Researcher: The target is a RidA family protein from Chloroflexota: MSETKTAIFPSSGPYTPGIVSGGFLFIAGQVGMKADGTIGATIEEQTQLVIENLGNILRAAGCDFKDVVKATTYITKPEYLQAYNKIYMEYFPEPRPARATVIAGLVDEKFWIEIEAIAKLP

The starting design is a 93-residue minibinder: SEFEKKMLELVKDPKSKELLEELLEYADKGEFQGAAKTYVKLENQLQDEARKNKKDKKKVKRIKKLMDKAREFMKIEFRKYIKALREKEKLQQ

Predicted complex (target, then binder):
């Protein structure tokens, strides 16, 4: 695989949605919003949208959820953990990624979950 | 190509067709970043179409088949892109 830092998407303002380097795909944090700006109305809907957004980026680089090795998740309230885990386990097959989950505010109060991920290129 | 022809046969929604044609144009020009961005738009559009038409099982099956082929197409295009970058790295040595 390429040894250099390679953008696989154009810049999205201050960041790039996906970067390939050293045989890995680094995915910018995804939030629970559709391309048309619609935001999930429940934690379940936002989690579903976040994971769908991750999946679209994974597939653009020839990857899928089985290739994810690291995930970092930010949720805004501890009571969201159960819904998040349930949906997450439906998409990420075993062996599941190394994972961190942190309670934090997000830059826009309308979002309740954000996930960034790293995948190993196949 | 035969693979591209099959994707075009499967697309019926006008917006999805426009995005597929744009995707294929970026790929033909060797412009992978444009293709990747367009692919994400196409995938979102197809997911929305499948959800809007969930009661029409034949239409949903066709849309999912198109999504599968577009994913396979992107795997091929990504491999070509990475191969081209590796060749550039060799020439810089």

How does it sit?

Modeller: Its third helix lies across the target's Ala7 to Pro10 loop and the helix bearing Asn56, Arg59 and Ala60. Its fourth helix reaches the target's Val20, Ala61, Leu121 and N-terminus. All structures and binding effects here are computed, not measured.

Researcher: Following F32R, Y39R and E43K, how does binding compare with the start?

Modeller: It is predicted to be far worse. Originally, in helix 3, Phe32 rests on target Ile8, Tyr39 on Arg59 and Ala60, and Glu43 pairs with Arg59. The variant has no reliable placement, plausibly because it loses aromatic packing and brings positive charges near Arg59.

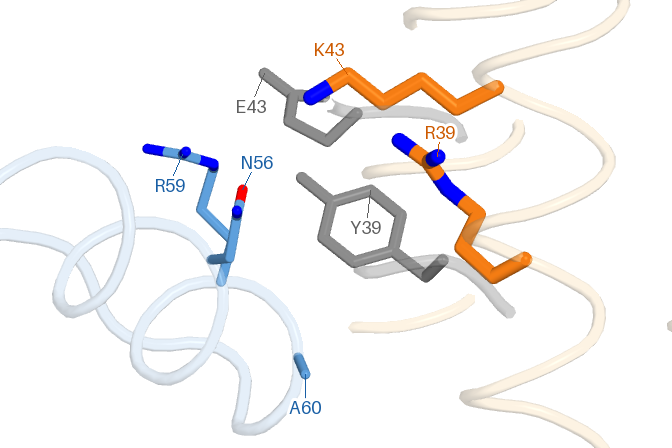
Y39R and E43K, with old side chains gray, new ones orange, and target Asn56, Arg59 and Ala60 blue. Here and below, any dashes link polar atoms that lie close in one sampled model; some don't hold up in repeat predictions, and the text doesn't count them.

Researcher: Would G34Y hurt the binder's grip?

Modeller: No, predicted binding improves greatly. Gly34 in helix 3 has no lasting contact, whereas tyrosine lies against target Pro10, and aromatic rings suit proline's nonpolar face. Binder Asn44 also shifts its hydrogen bond from target Asn56 to the Ala35 backbone. This becomes the working design.

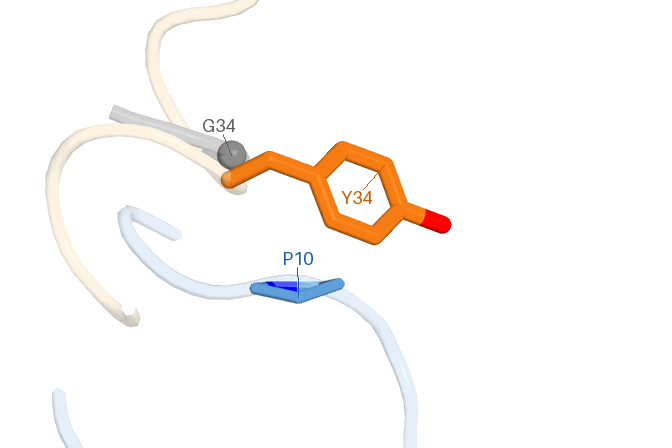
G34Y beside target Pro10.

Researcher: Do F32V and Q47Y weaken or strengthen the grip?

Modeller: They weaken it severely in the prediction. Binder Phe32 had covered target Ile8, while Gln47 touched Glu52 and hydrogen-bonded to Asn56. No dependable pose emerges, so the cause could lie with either replacement.

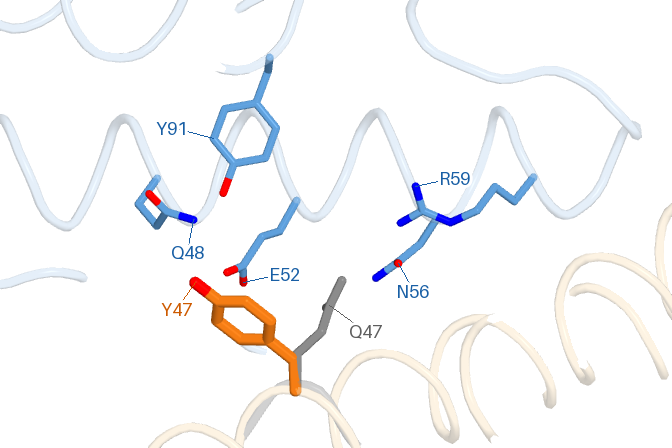
Q47Y overlaid on the earlier pose, near target Glu52, Asn56 and Arg59.

Researcher: Would E43M with N44Q likely compromise the hold?

Modeller: Unlikely; the modelled hold tightens. In helix 3, Met43 gives up the salt bridge to target Arg59 but stays against Asn56. Gln44 trades the bond to target Ala35's backbone for one to Asn53, perhaps through its longer reach. Both join the working design, their separate contributions unknown.

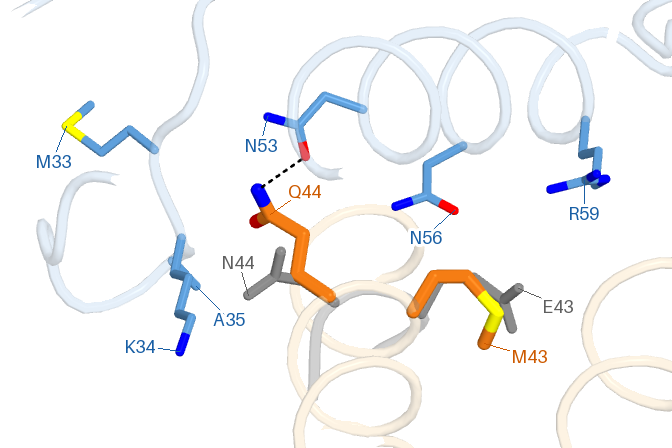
E43M and N44Q with target Ala35, Asn53, Asn56 and Arg59.

Researcher: What happens if we go with A36S, D48S and F78N?

Modeller: Predicted binding gets much weaker, with no trustworthy pose. Beforehand, binder Ala36 touches target Phe9, Asp48 pairs with Lys34, and Phe78 in helix 4 nestles among Val20, Ala61 and Leu121. Asparagine seems poorly suited to that nonpolar patch, though this trial doesn't isolate it.

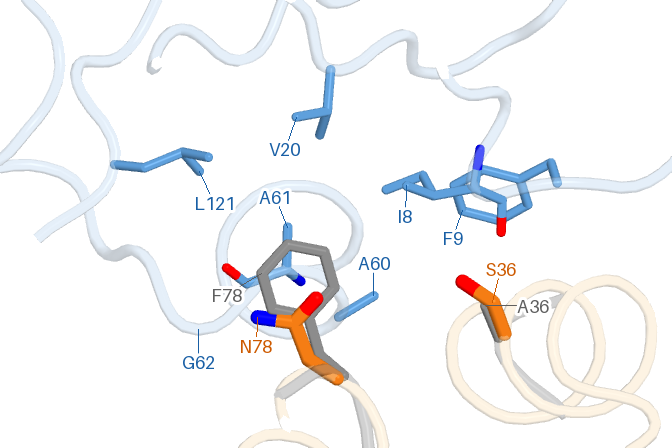
F78N and A36S overlaid on the earlier pose, near target Phe9, Val20, Ala61 and Leu121.

Researcher: How does M74Q with F78R compare with the working design?

Modeller: It is expected to bind far worse. Gln74 and Arg78 gain hydrogen bonds to the backbone of target Ala60 and Ala61, but position 78 loses Val20 and Leu121, and binder Phe32 leaves Ile8. The polar bonds apparently cannot repay the lost hydrophobic packing.

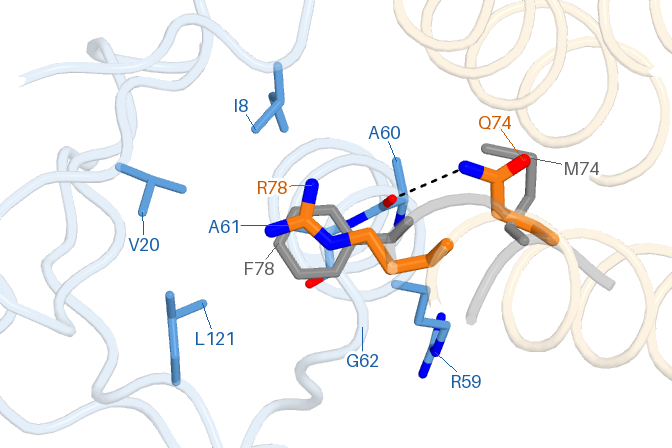
F78R and M74Q with target Val20, Ala60, Ala61 and Leu121.

Researcher: Would V40M, R51Y and R86D hurt the grip?

Modeller: Yes, predicted binding falls sharply. Met40 adds target Ile57 to valine's contacts with Phe9 and Asn56, Tyr51 loses arginine's salt bridge to target Glu52, and position 86 still only grazes the N-terminus. Crowding at 40 or the lost charge pair could be responsible.

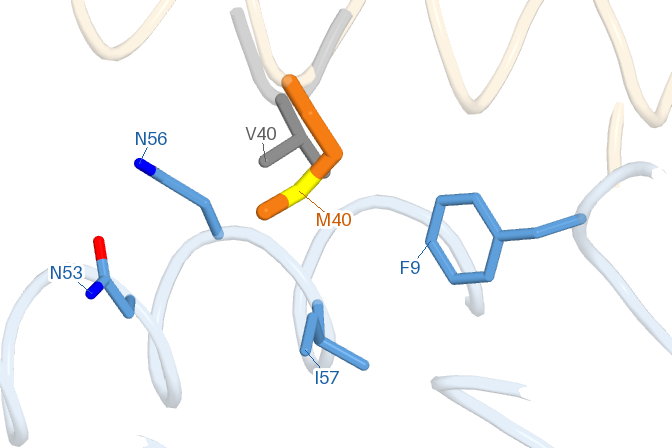
V40M among target Phe9, Asn53, Asn56 and Ile57.

Researcher: Do A36Y and Y39M strengthen or weaken it?

Modeller: They weaken the modelled grip greatly, leaving no convincing placement. Tyrosine may be too bulky where binder Ala36 meets target Phe9, and methionine lacks the broad ring that Tyr39 lays over target Arg59 and Ala60.

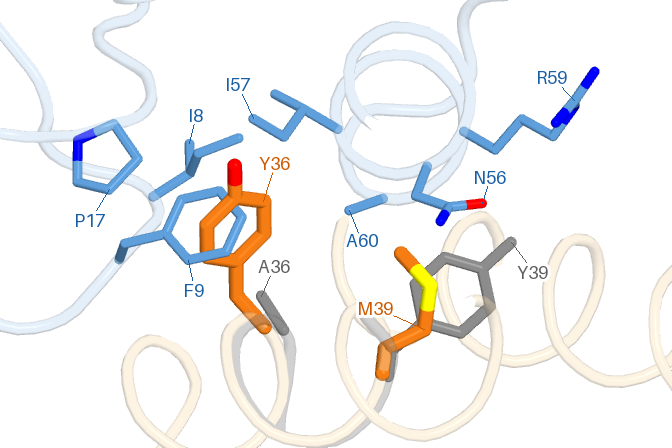
A36Y and Y39M overlaid on the earlier pose, near target Phe9, Arg59 and Ala60.

Researcher: Would Q33K with Y81H compromise the hold?

Modeller: Unlikely; the predicted hold stays about the same. Lys33 still lies along target Ile8, Phe9 and Pro10, while His81 loses tyrosine's contact with Thr6. Both positions give up hydrogen bonds to target Ala7's backbone, suggesting those are dispensable. The working design is unchanged.

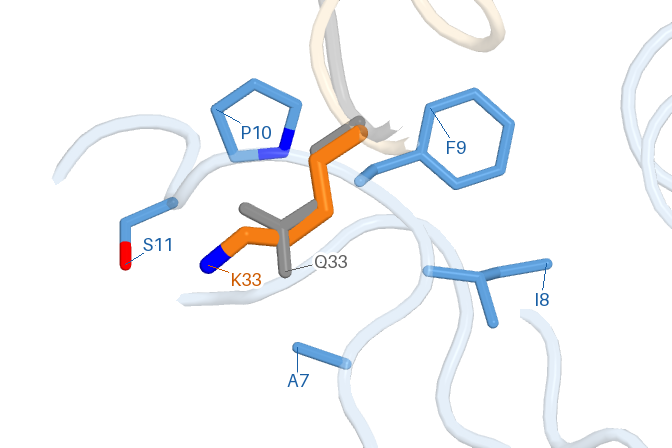
Q33K along target Ala7 to Ser11.

Researcher: What happens with Q33E and Q47G?

Modeller: Computed binding gets weaker. Glu33 loses target Pro10 and the Ala7 hydrogen bond, and Gly47 loses target Glu52 and Asn56. Glycine may also loosen helix 3, but either replacement could contribute.

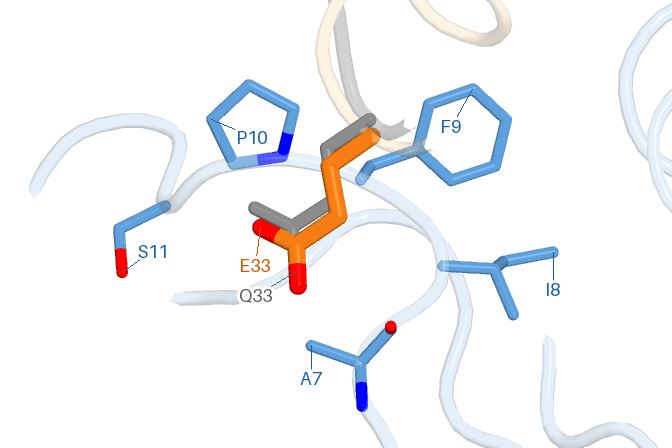
Q33E along target Ala7 to Ser11.

Researcher: Following Q33I alone, how does the binder compare?

Modeller: It is predicted to bind comparably, and isn't carried forward. Isoleucine keeps the packing against target Ile8, Phe9 and Pro10 without bonding to Ala7, more direct evidence that this hydrogen bond matters little.

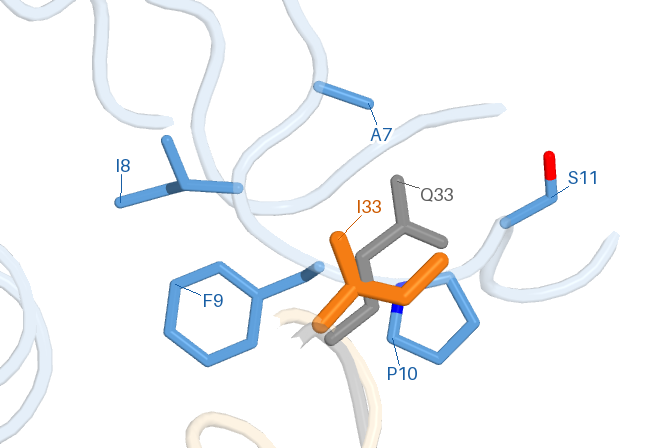
Q33I along target Ala7 to Ser11.

Researcher: Would R86V hurt the grip?

Modeller: No, predicted binding holds steady. Arg86 in helix 4 only brushes target Met1 and Ser2. Valine settles against them, but a chain end may be too mobile to reward that. Arg86 stays.

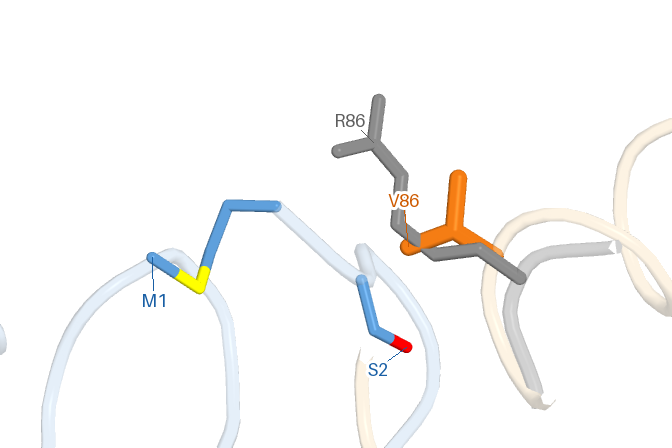
R86V beside target Met1 and Ser2.

Researcher: Do A36S and D48E weaken or strengthen it?

Modeller: Neither; the modelled grip is essentially unchanged, and they aren't kept. Ser36 still fits against target Phe9 and adds a hydrogen bond to Ile8's backbone, while Glu48 preserves the salt bridge to target Lys34. The earlier loss involving A36S therefore probably owes more to F78N or D48S.

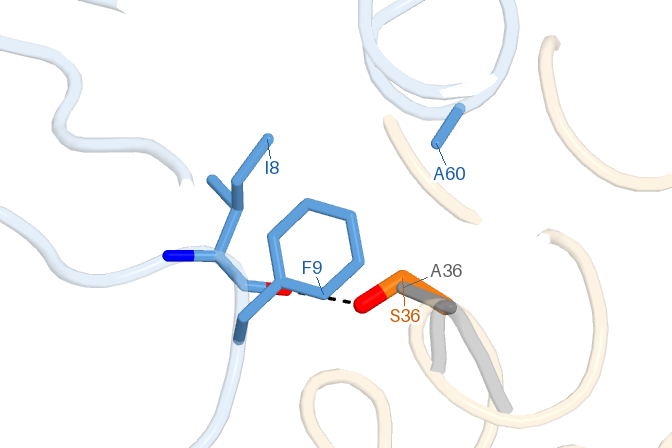
A36S with target Ile8, Phe9 and Ala60.

Researcher: Would F3L, R71A and L85V compromise the hold?

Modeller: Unlikely; it is expected to tighten. In helix 4, Ala71 loses arginine's salt bridge to target Asp64 but still touches Arg59, now without a like charge. Val85 keeps the contact with target Thr6, and position 3, in helix 1, remains off the interface. Binder Met74 and Phe78 gain packing against Ala60 and Ile8, respectively. Relieved repulsion is a plausible, unisolated explanation. All three enter the working design.

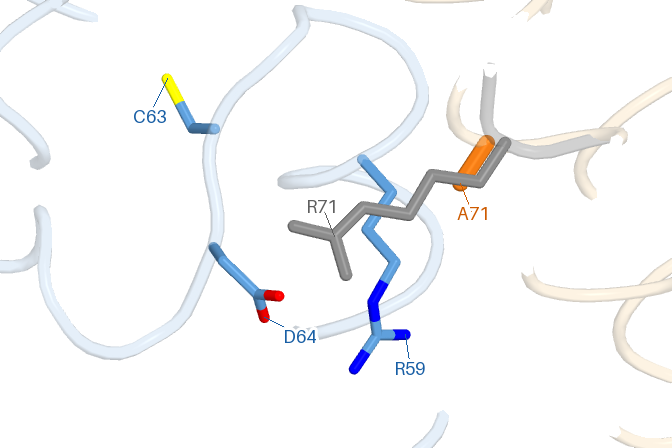
R71A near target Arg59, Cys63 and Asp64.

Researcher: What happens with A36Q and Y39N?

Modeller: Predicted binding gets far weaker, and the pose becomes uncertain. Glutamine may overfill alanine's space beside target Phe9, while asparagine probably cannot cover target Arg59 and Ala60 as tyrosine does.

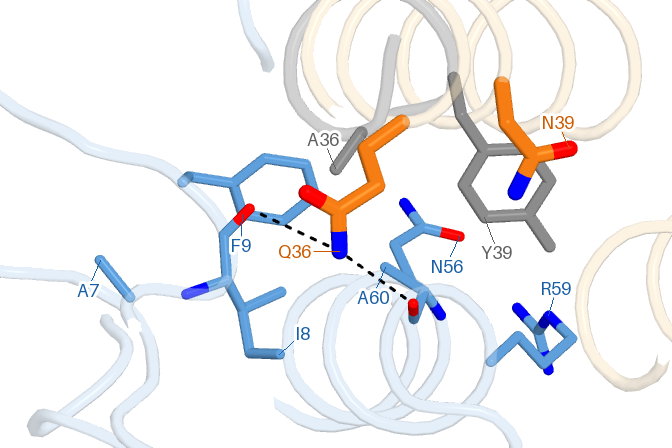
A36Q and Y39N with target Phe9, Arg59 and Ala60.

Researcher: Following Q33F and V40T, how does binding compare?

Modeller: It is far worse in the prediction. Phe33 touches target Ala7, Phe9 and Pro10 but loses Ile8 and the backbone hydrogen bond. Thr40 keeps valine's partners, target Phe9 and Asn56. The contacts hardly explain so large a drop, though a hydroxyl against Phe9 could be costly.

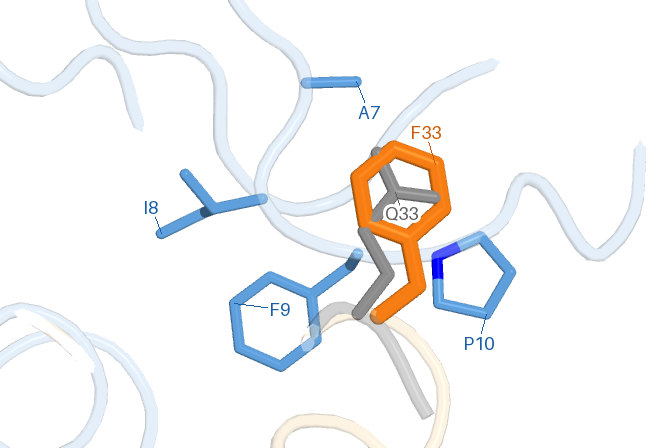
Q33F along target Ala7 to Pro10.

Researcher: Which design ranks highest overall?

Modeller: The one carrying F3L, G34Y, E43M, N44Q, R71A and L85V, predicted to bind far better than the start: SELEKKMLELVKDPKSKELLEELLEYADKGEFQYAAKTYVKLMQQLQDEARKNKKDKKKVKRIKKLMDKAAEFMKIEFRKYIKAVREKEKLQQ

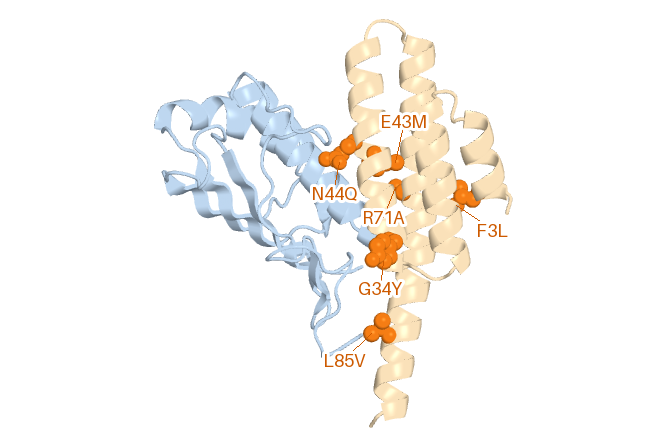
The final complex, with the target pale blue, the binder pale orange, and side chains differing from the start as orange spheres.

Researcher: What does this target want from a binder?

Modeller: The predictions favor an aromatic at binder position 34 against target Pro10, the only gain traced to a single replacement. Combined trials suggest keeping Phe32 on target Ile8, Tyr39 over Arg59 and Ala60, and Phe78 in the Val20, Ala61 and Leu121 patch. Beside target Phe9, they favor a small residue at 36 and valine at 40.

Around that core, they favor Met43 with Gln44, Gln47 bonding to target Asn56, an acid at 48 for Lys34, Arg51 for Glu52, and a neutral residue at 71. Positions 33, 81 and 86 tolerate some change. They argue against positive charges near target Arg59, bulk at binder position 36, and polar replacements for the aromatics at 32, 39 and 78.